Antibody swaps against a ferric uptake regulator

An exposed tyrosine on a helix marks this site on the ferric uptake regulation protein of Staphylococcus epidermidis. Charged helical residues surround it, and nearby strands offer glutamates and a methionine. The binder is an antibody Fv. All structures and binding effects here are computational estimates that experiments would have to confirm.

Target sequence: MNTNDAIKVLKENGLKYTDKRKDMLDIFVKEDKYLNAKHIQQQMDKDYPGISFDTVYRNLHLFKDLGIIESTELDGEMKFRIACTNHHHHHFICENCGETKVIDFCPIEKIKSQLPNVNIHTHKLEVYGICEECQRKAN

Starting antibody: VH: QVQLVQSGAEVKKPGASVKVSCKASGYTFTTYFINWVRQAPGQGLEWMGEITPEYDLTYYDEKFQGRVTMTRDTSISTAYMELSRLRSDDTAVYYCAREEHNDRINRLYWGQGTTVTVSS VL: DIQMTQSPSFLSASVGDRVTITCRASQSVVFLLAWYQQKPEKAPKRLIYKASNLESGVPSRFSGSGSGTEFTLTISSLQPEDFATYYCQQKLDFQYTFGQGTKLEIK

Folding the sequences together gives this model.
Amino acid sequence: MNTNDAIKVLKENGLKYTDKRKDMLDIFVKEDKYLNAKHIQQQMDKDYPGISFDTVYRNLHLFKDLGIIESTELDGEMKFRIACTNHHHHHFICENCGETKVIDFCPIEKIKSQLPNVNIHTHKLEVYGICEECQRKAN
Amino acid sequence: QVQLVQSGAEVKKPGASVKVSCKASGYTFTTYFINWVRQAPGQGLEWMGEITPEYDLTYYDEKFQGRVTMTRDTSISTAYMELSRLRSDDTAVYYCAREEHNDRINRLYWGQGTTVTVSS
Amino acid sequence: DIQMTQSPSFLSASVGDRVTITCRASQSVVFLLAWYQQKPEKAPKRLIYKASNLESGVPSRFSGSGSGTEFTLTISSLQPEDFATYYCQQKLDFQYTFGQGTKLEIK
């Protein structure tokens, strides 16, 4: 999802466009990885000196509730990233830097064939490891 | 498994305060919201407020502003709701609840409830 | 503060009936609305989240629809275990108000 798509989601749901909301979304689109709320507040402070953490935090959770960003727990901390446009997708997540890669394959049909008498209600698939960049830096 | 265990029933007089605890287990306490909801006898559900344990941010319903304080102790994975200047109409069952924020597994977990009775 | 009004407050129906419960918000809550079922002496159980998404383990006879200010919960064919009190809750912007409830009883 790019910034213009995210702004369209806000407008389609009757929510006000603001420069702060746009600039906050731009951080997520540009970095395209899982970021904690303090990182967002620190980046926003550069252009909006004295922006409160509460203001940032409320907007992050609004964006999450609308499906513009998504969250995960990483190292005991809640982190956020820009949502993909595909509703059913899985991710690789770098445990060191929060970088993500979309996994376009969903194995649920193969798994179902191995569980023929099971009623599957839901599934969760995320792959964790160390990305190429973080491996290179460790060497 | 996620579990929320609340403190026991309380009997209070008008004008007193009550502090209800909610001990969490089975997940990373700091990364999920805790909601407080109450229900008076024969009445509907009433949202009181929410605490974000990671950042100690609180959001209260207008009806409780100035009387409610929500806190937490992350070292023992416990959230607290304190209601002051109690009235007889504060007699209710008080629940803590945690929402699962996984897009694919969206489950709500409730404490067992704490009965608070306010009588003279 | 966003007020949530449910209708009807009380509903009498028979097993096999189709039932519709309406929830109206005093201002737009987008699609950030949940539906709960509560049986006597029990904690509430969430049925629907974000207006139309069925909670895991909830029977497919339950469905939710709507956006903005008007939402509906539909039970396509009532079962004996569906006689309960139903609540809507708006979840916009950290102010999560409930509707007053709809009691569904056996006719």
């Amino acid at each position: 999802m790019n910034t213009n798509d995210a702004i369209k989601v806000l407008k389609e749901n009757g929510l006000k466009y603001t420069d702060k909301r746009k600039d906050m979304l731009d951080i997520f689109v540009k970095e395209d990885k899982y970021l904690n709320a303090k990182h967002i507040q620190q980046q926003m402070d550069k252009d909006y000196p004295g922006i409160s953490f509460d203001t940032v935090y409320r907007n992050l959770h609004l964006f999450k509730d609308l499906g513009i960003i998504e969250s995960t727990e990483l190292d005991g901390e809640m982190k956020f990233r820009i949502a993909c446009t595909n509703h059913h997708h899985h991710h690789f997540i770098c445990e060191n830097c929060g970088e993500t890669k979309v996994i376009d394959f969903c194995p649920i049909e193969k798994i179902k064939s191995q569980l023929p008498n099971v009623n599957i209600h839901t599934h969760k698939l995320e792959v964790y490891g160390i990305c190429e960049e973080c491996q290179r830096k460790a060497n | 498994q996620v579990q929320l265990v609340q403190s026991g029933a309380e009997v209070k007089k008008p004008g007193a305060s009550v502090k209800v605890s909610c001990k969490a287990s089975g997940y990373t306490f700091t990364t999920y919201f805790i909601n407080w909801v109450r229900q008076a006898p024969g009445q509907g559900l009433e949202w009181m407020g929410e605490i974000t344990p990671e950042y100690d941010l609180t959001y209260y319903d207008e009806k409780f502003q100035g009387r409610v304080t929500m806190t937490r102790d992350t070292s023992i994975s416990t959230a607290y709701m304190e209601l002051s200047r109690l009235r007889s109409d504060d007699t209710a069952v008080y629940y803590c609840a945690r929402e699962e924020h996984n897009d694919r597994i969206n489950r709500l977990y409730w404490g067992q409830g704490t009965t608070v009775t306010v009588s003279s | 503060d966003i007020q949530m009004t449910q209708s009807p407050s009380f509903l009498s129906a028979s097993v096999g009936d189709r039932v519709t419960i309406t929830c109206r918000a005093s201002q737009s809550v987008v699609f950030l609305l949940a539906w709960y079922q509560q049986k006597p002496e029990k904690a509430p159980k969430r049925l629907i989240y974000k207006a139309s998404n069925l909670e895991s383990g909830v029977p497919s006879r339950f469905s939710g629809s709507g956006s903005g200010t008007e939402f509906t919960l539909t039970i396509s064919s009532l079962q004996p275990e569906d006689f309960a009190t139903y609540y809507c809750q708006q979840k916009l912007d950290f102010q999560y108000t409930f509707g007053q409830g709809t009691k569904l009883e056996i006719k």

Numbering runs sequentially along each chain. Antibody residues are marked heavy or light, and unmarked residues, such as that tyrosine, Y57, belong to the target. Each candidate is built on and compared with the template, the best design so far.

In the starting antibody, heavy T28 in CDR-H1 hydrogen-bonds to E73 and touches G76, heavy F33 lies against Y57 and H61, and heavy T52 in CDR-H2 meets Y57. What do heavy T28N, F33M and T52V do together?

Result: The candidate is predicted to bind better and becomes the template. The new residues keep the same partners except G76, so the contacts do not explain the gain.

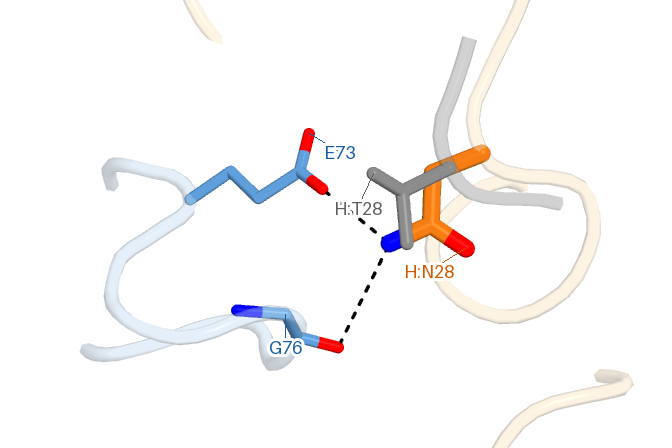
Heavy T28N beside E73 and G76, with the old side chain gray, the new one orange and target residues blue. These views use one predicted model apiece and draw its polar contacts as dashes; some don't hold up in repeat predictions, and the text doesn't count them.

Heavy Y32 in CDR-H1 grazes E73 and M78, heavy H101 in CDR-H3 grazes S71, and light K50 in CDR-L2 bonds to the D65 backbone. How do heavy Y32H and H101D fare with light K50R?

Result: They are predicted to bind worse, and the template stays. Light R50 gains a salt bridge to D65, but heavy H32 has no lasting contact, heavy D101 only faint ones, and heavy M33 leaves Y57. These shortcomings may outweigh the new charge pair.

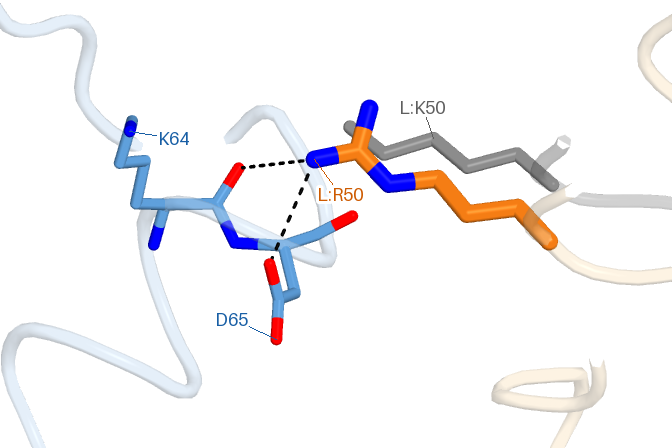
Light K50R with target K64 and D65.

In CDR-H3, heavy D103 rests on K124 and heavy R104 brushes H87, T122 and H123. Light K91 in CDR-L3 skims D65. What follows from heavy D103Q and R104T with light K91N?

Result: Worse binding is predicted. Heavy Q103 adds hydrogen bonds to E126 and Y128, but heavy T104 disengages and heavy N28 loses E73. Light N91 still skims D65, though losing a positive charge near that acid may hurt.

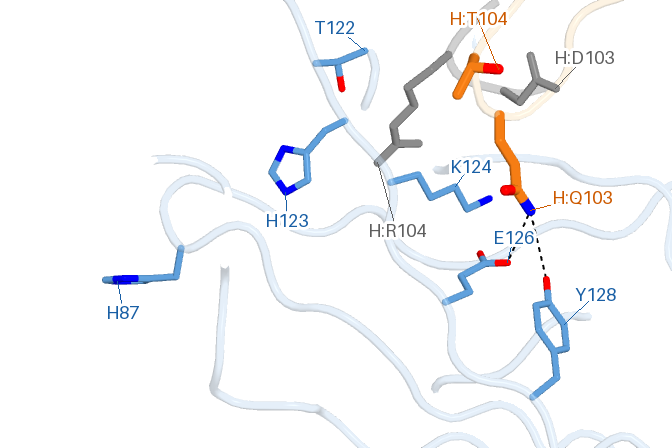
Heavy D103Q and R104T near target H123, K124, E126 and Y128.

Heavy E54 in CDR-H2 bonds to the M78 backbone while sitting near the like-charged E77. Heavy H101 just reaches S71, and heavy R104 the area around H123. What about heavy E54R, H101W and R104Q?

Result: This candidate is predicted to bind worse. The charge conflict disappears and heavy W101 spreads across Y57, L60, H61, K64 and F80, yet the M78 backbone bond and the hold of heavy N28 on E73 are lost. Fitting the bulky ring may shift neighboring loops.

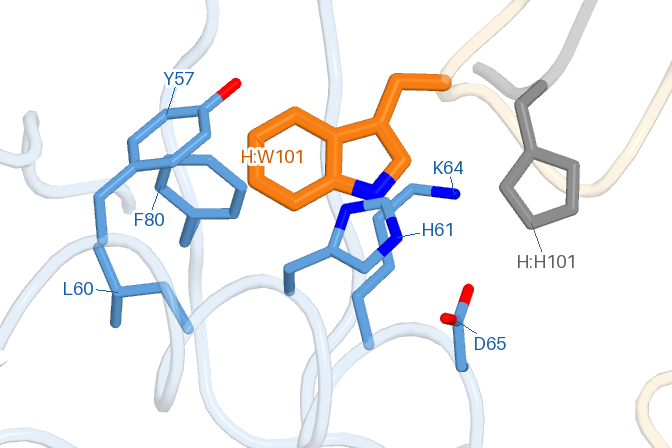
Heavy H101W among target Y57, L60, H61, K64 and F80.

In CDR-H1, heavy N28 bonds to E73 and heavy T31 lies against E73 and E77, while heavy D103 contacts K124. How do heavy N28T, T31V and D103N compare?

Result: They are predicted to bind better, and all are carried forward. The restored heavy T28 keeps the E73 bond, heavy V31 and Y32 settle against M78, heavy Y32 bonds to E73, and the heavy H101 backbone bonds to S71. Heavy N103 moves toward E70 and S71. A closer fit along the strands probably helps, though no swap is isolated.

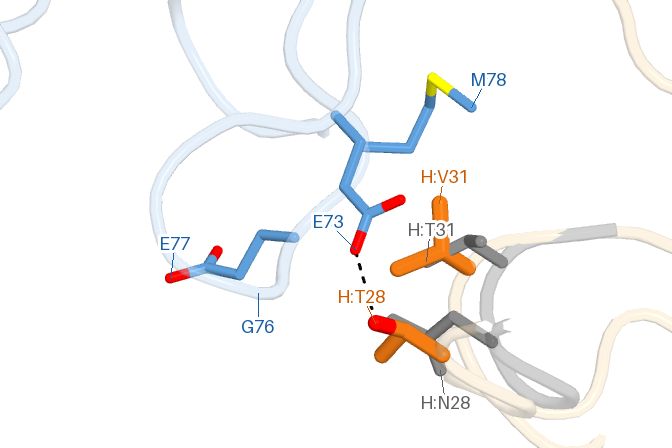
Heavy T31V and N28T facing target E73, G76, E77 and M78.

Heavy M33 leans on H61, light Y96 in CDR-L3 brushes the same histidine, and heavy R104 now contacts H89. What happens with heavy M33A and R104T plus light Y96S?

Result: Predicted binding is slightly worse, so the template stands. Heavy T104 bonds to H89 and H91, but heavy A33 and light S96 have no stable contact. Thinner cover over H61 may account for the small cost.

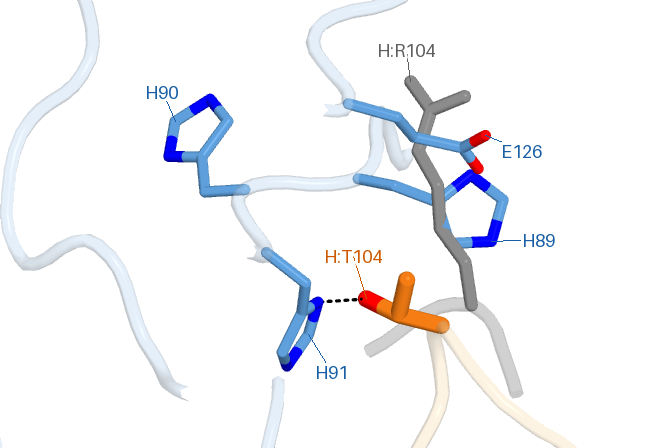
Heavy R104T near target H89 and H91, with the old binder overlaid on the new pose.

Heavy M33 and V52 cover H61 and Y57 respectively, and heavy N102 in CDR-H3 skims S71 and T72. What is the effect of heavy M33S, V52N and N102T?

Result: The candidate is predicted to bind about the same and is not adopted. Heavy S33 and N52 hydrogen-bond to Y57, and heavy T102 rests on T72. Polar contacts apparently can stand in for nonpolar ones here, which suits a tyrosine's mixed character.

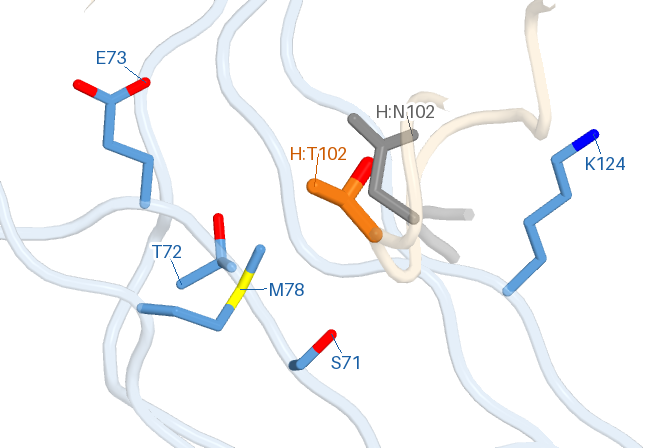
Heavy N102T beside target S71, T72 and M78.

Heavy Y32 bonds to E73 and lies against M78, while heavy N102 and light Y96 make glancing contacts, the former with S71 and T72, the latter with H61. Where do heavy Y32M and N102Q with light Y96N lead?

Result: They are predicted to bind slightly worse. Heavy M32 and light N96 lose touch with the target, and heavy Q102 remains peripheral. Methionine lacks tyrosine's hydroxyl and heavy T28 also loses its bond, so a looser hold on E73 is a plausible cause.

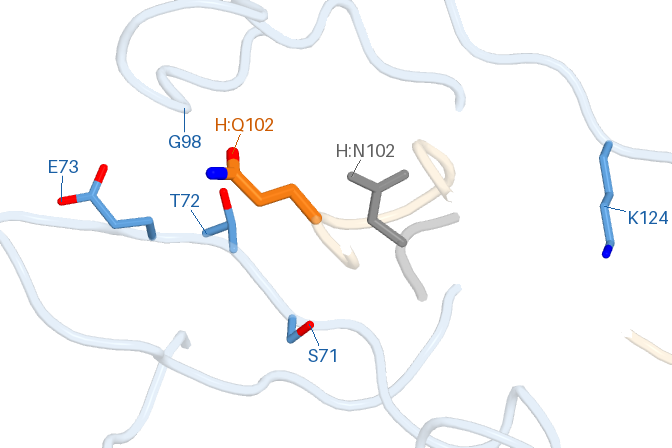
Heavy N102Q near target S71, T72, E73 and G98.

Heavy H101 touches K64 and bonds through its backbone to S71, heavy N103 grazes E70 and S71, and light V30 in CDR-L1 meets N13. What do heavy H101T and N103T with light V30A change?

Result: Predicted binding is essentially unchanged, as is the template. Heavy T101 keeps the S71 bond, heavy T103 grazes S71, and light A30 still reaches N13. These contacts seem not to need the larger side chains.

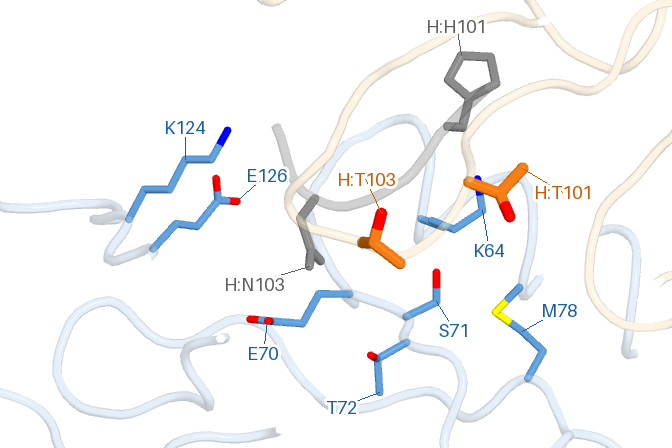
Heavy H101T and N103T with target K64, E70 and S71.

Heavy L57 in CDR-H2 nestles against F53 and Y57, light K50 holds D65, and light L92 in CDR-L3 just reaches L62. How does heavy L57V fare with light K50Y and L92W?

Result: This set is predicted to bind far worse. Light W92 contacts L15 and L62 and light Y50 bonds to D65, but heavy V57 leaves the aromatic pair for D54. Losing that hydrophobic fit, the positive charge beside D65, or both could be responsible.

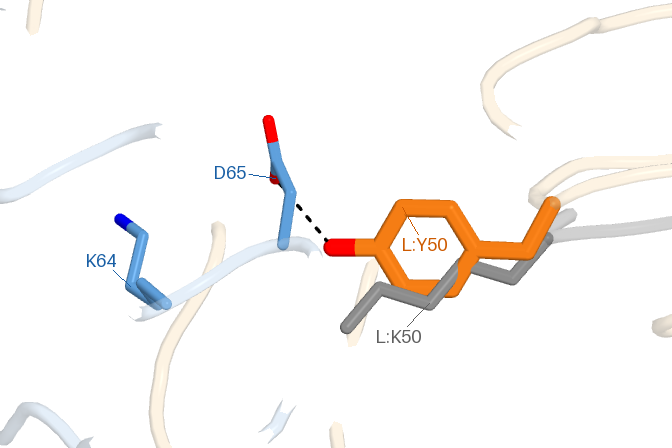
Light K50Y next to target K64 and D65.

Heavy N102 and N103 hover along E70, S71 and T72, and light K91 skims D65. What comes of heavy N102T and N103T with light K91T?

Result: The prediction is for worse binding. Heavy T102 contacts T72 and M78 and heavy T103 pairs backbones with S71, but light F94 loses R58. Removing the lysine near D65 is a possible cause, consistent with the earlier candidate carrying light K91N.

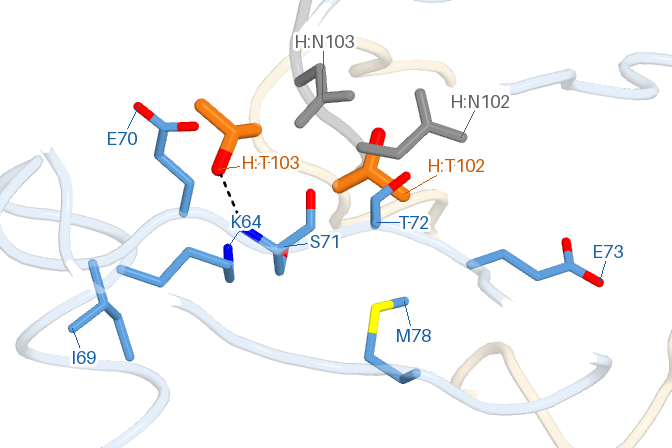
Heavy N103T and N102T along target E70, S71, T72 and M78, with the old binder overlaid on the new pose.

Heavy T28 bonds to E73, light F31 in CDR-L1 covers L66, and light K50 bonds to the D65 backbone. What about heavy T28Y with light F31L and K50H?

Result: The candidate is predicted to bind far worse. Heavy Y28 lies against E73 and G76 without the hydrogen bond, light L31 loses L66, and light H50 scarcely reaches D65. Weakening both ends of the interface together probably explains the large drop.

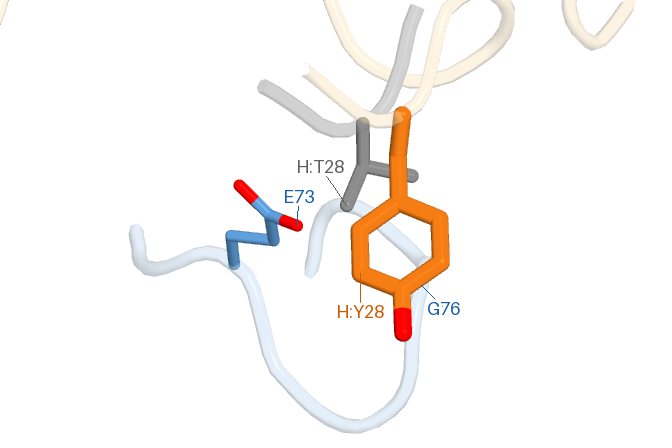
Heavy T28Y beside target E73 and G76.

Heavy T28 bonds to E73, heavy V31 fits against E73, E77 and M78, and heavy N103 brushes E70 and S71. How do heavy T28Q, V31K and N103R perform?

Result: Far worse binding is predicted, and the complex cannot be placed reliably, so no contacts explain it. Long, positive side chains might simply not fit here, despite the nearby acids.

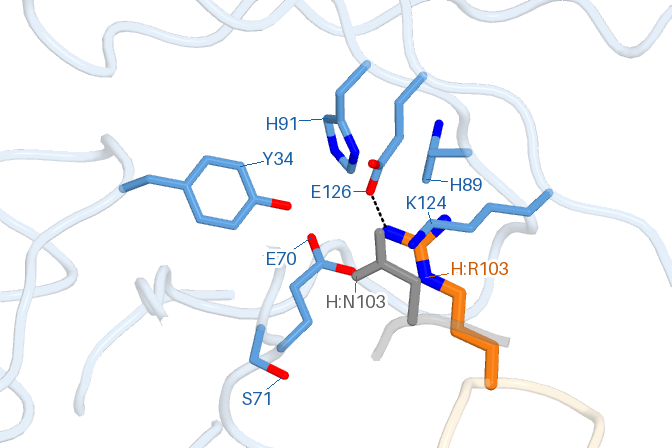
Heavy N103R with target Y34, E70, S71 and E126.

In CDR-H2, heavy E54 sits near E77, and heavy Y59 bonds to D54 while leaning on R58. Heavy R104 touches H89. What follows from heavy E54N, Y59V and R104T?

Result: These swaps are predicted to bind worse. Heavy N54 removes the like-charge pairing and heavy T104 finds K124, but heavy V59 loses contact and heavy L57 slips off F53. The tyrosine's reach and hydroxyl are probably missed.

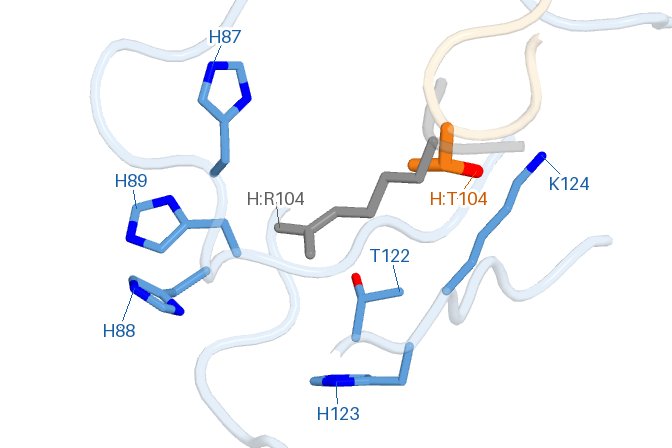
Heavy R104T near target H89 and K124.

Light F94 in CDR-L3 spans Y57, R58 and H61, while heavy N102 and N103 only skim the strand around S71. What happens when light F94Y accompanies heavy N102T and N103T?

Result: The candidate is predicted to bind about as well as the template, which stays. The threonines again engage the strands, while light Y94 keeps only R58. The same pair did worse alongside light K91T, which strengthens the suspicion that this lysine matters.

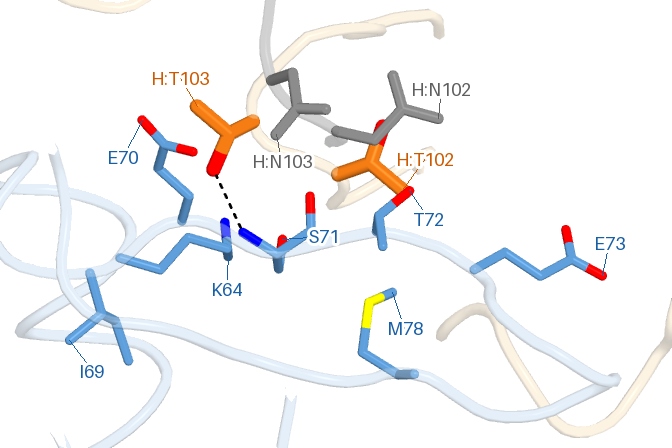
Heavy N103T and N102T against target E70, S71, T72 and M78.

Within CDR-H3, heavy H101 contacts K64 and S71, heavy N102 grazes S71 and T72, and heavy I105 has no regular partner. How do heavy H101T, N102T and I105T compare?

Result: They are predicted to bind slightly better and enter the template. The heavy T101 backbone bonds to K64 and S71, heavy T102 rests on T72 and M78, and heavy N103 gains bonds to Y34 and the S71 backbone. Compact side chains may seat the loop more closely, though the credit cannot be divided.

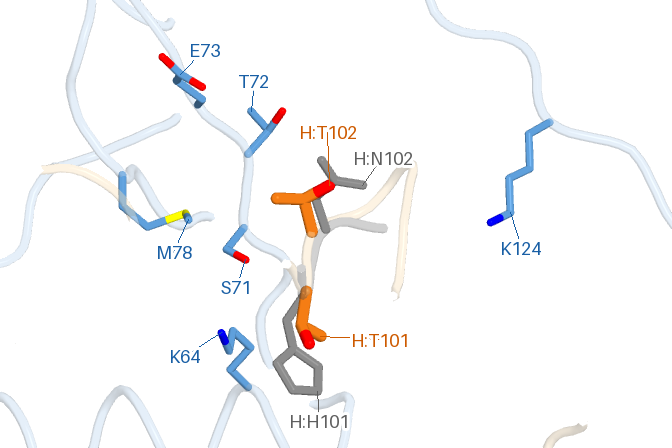
Heavy H101T and N102T near target K64, S71, T72 and M78.

Heavy E54 remains close to E77, heavy E99 in CDR-H3 has no lasting contact, and light D93 in CDR-L3 forms a salt bridge with R58. What do heavy E54Q and E99M with light D93N do?

Result: Predicted binding is about level, and the swaps are not kept. Heavy Q54 grazes E77, heavy M99 stays unengaged, and light N93 holds R58 by a hydrogen bond. Reduced repulsion and a new salt bridge from heavy E100 to K64 may offset losses at A37, H61 and S71.

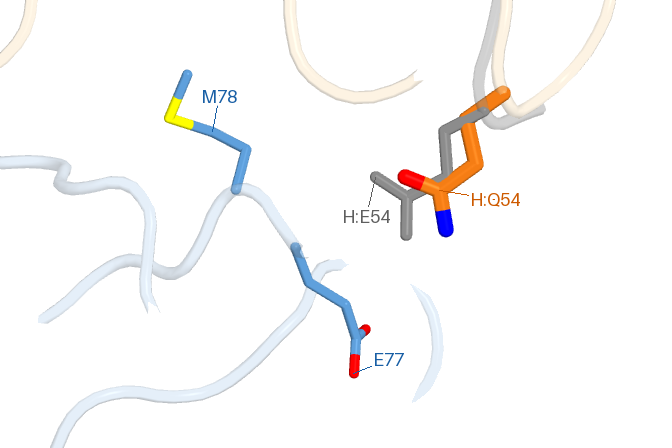
Heavy E54Q beside target E77 and M78.

The best design overall carries heavy T31V, F33M, T52V, H101T, N102T and I105T. It is predicted to bind far better than the start, with moderate confidence in the modelled interface.

Final antibody: VH: QVQLVQSGAEVKKPGASVKVSCKASGYTFTVYMINWVRQAPGQGLEWMGEIVPEYDLTYYDEKFQGRVTMTRDTSISTAYMELSRLRSDDTAVYYCAREETTNRTNRLYWGQGTTVTVSS VL: DIQMTQSPSFLSASVGDRVTITCRASQSVVFLLAWYQQKPEKAPKRLIYKASNLESGVPSRFSGSGSGTEFTLTISSLQPEDFATYYCQQKLDFQYTFGQGTKLEIK

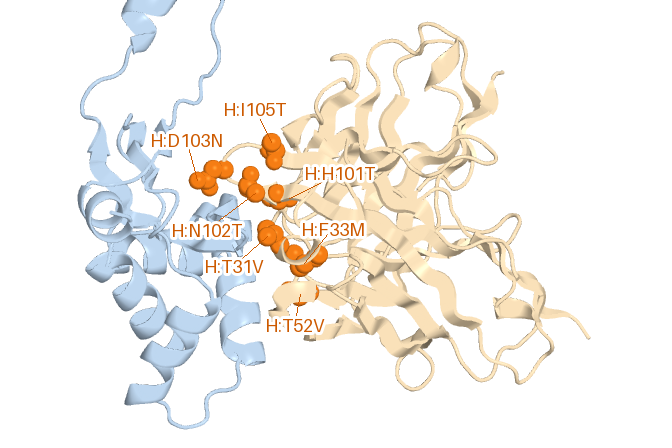
The final complex, with the target pale blue, the binder pale orange and side chains that differ from the start as orange spheres.

Because the swaps come in groups, the target's preferences are inferences. On the helical face, the predictions favor aromatic or sizeable nonpolar residues: heavy Y55 and L57 against F53 and Y57, heavy Y59 at D54 and R58, light F94 beside R58, and light F31 on L66. They also favor keeping light K50 and K91 near D65. Heavy positions 33 and 52 tolerate either nonpolar contact or hydrogen bonding.

Along the strands, the predictions favor hydrogen-bond donors for E73 at heavy 28 and 32, a compact valine at heavy 31 against M78, and small polar residues at heavy 101 to 103 that let the backbone meet S71. They disfavor combinations that put bulky or long, positive side chains along these strands, shorten heavy L57, heavy Y59 or light F31, or give up established contacts to add new ones elsewhere.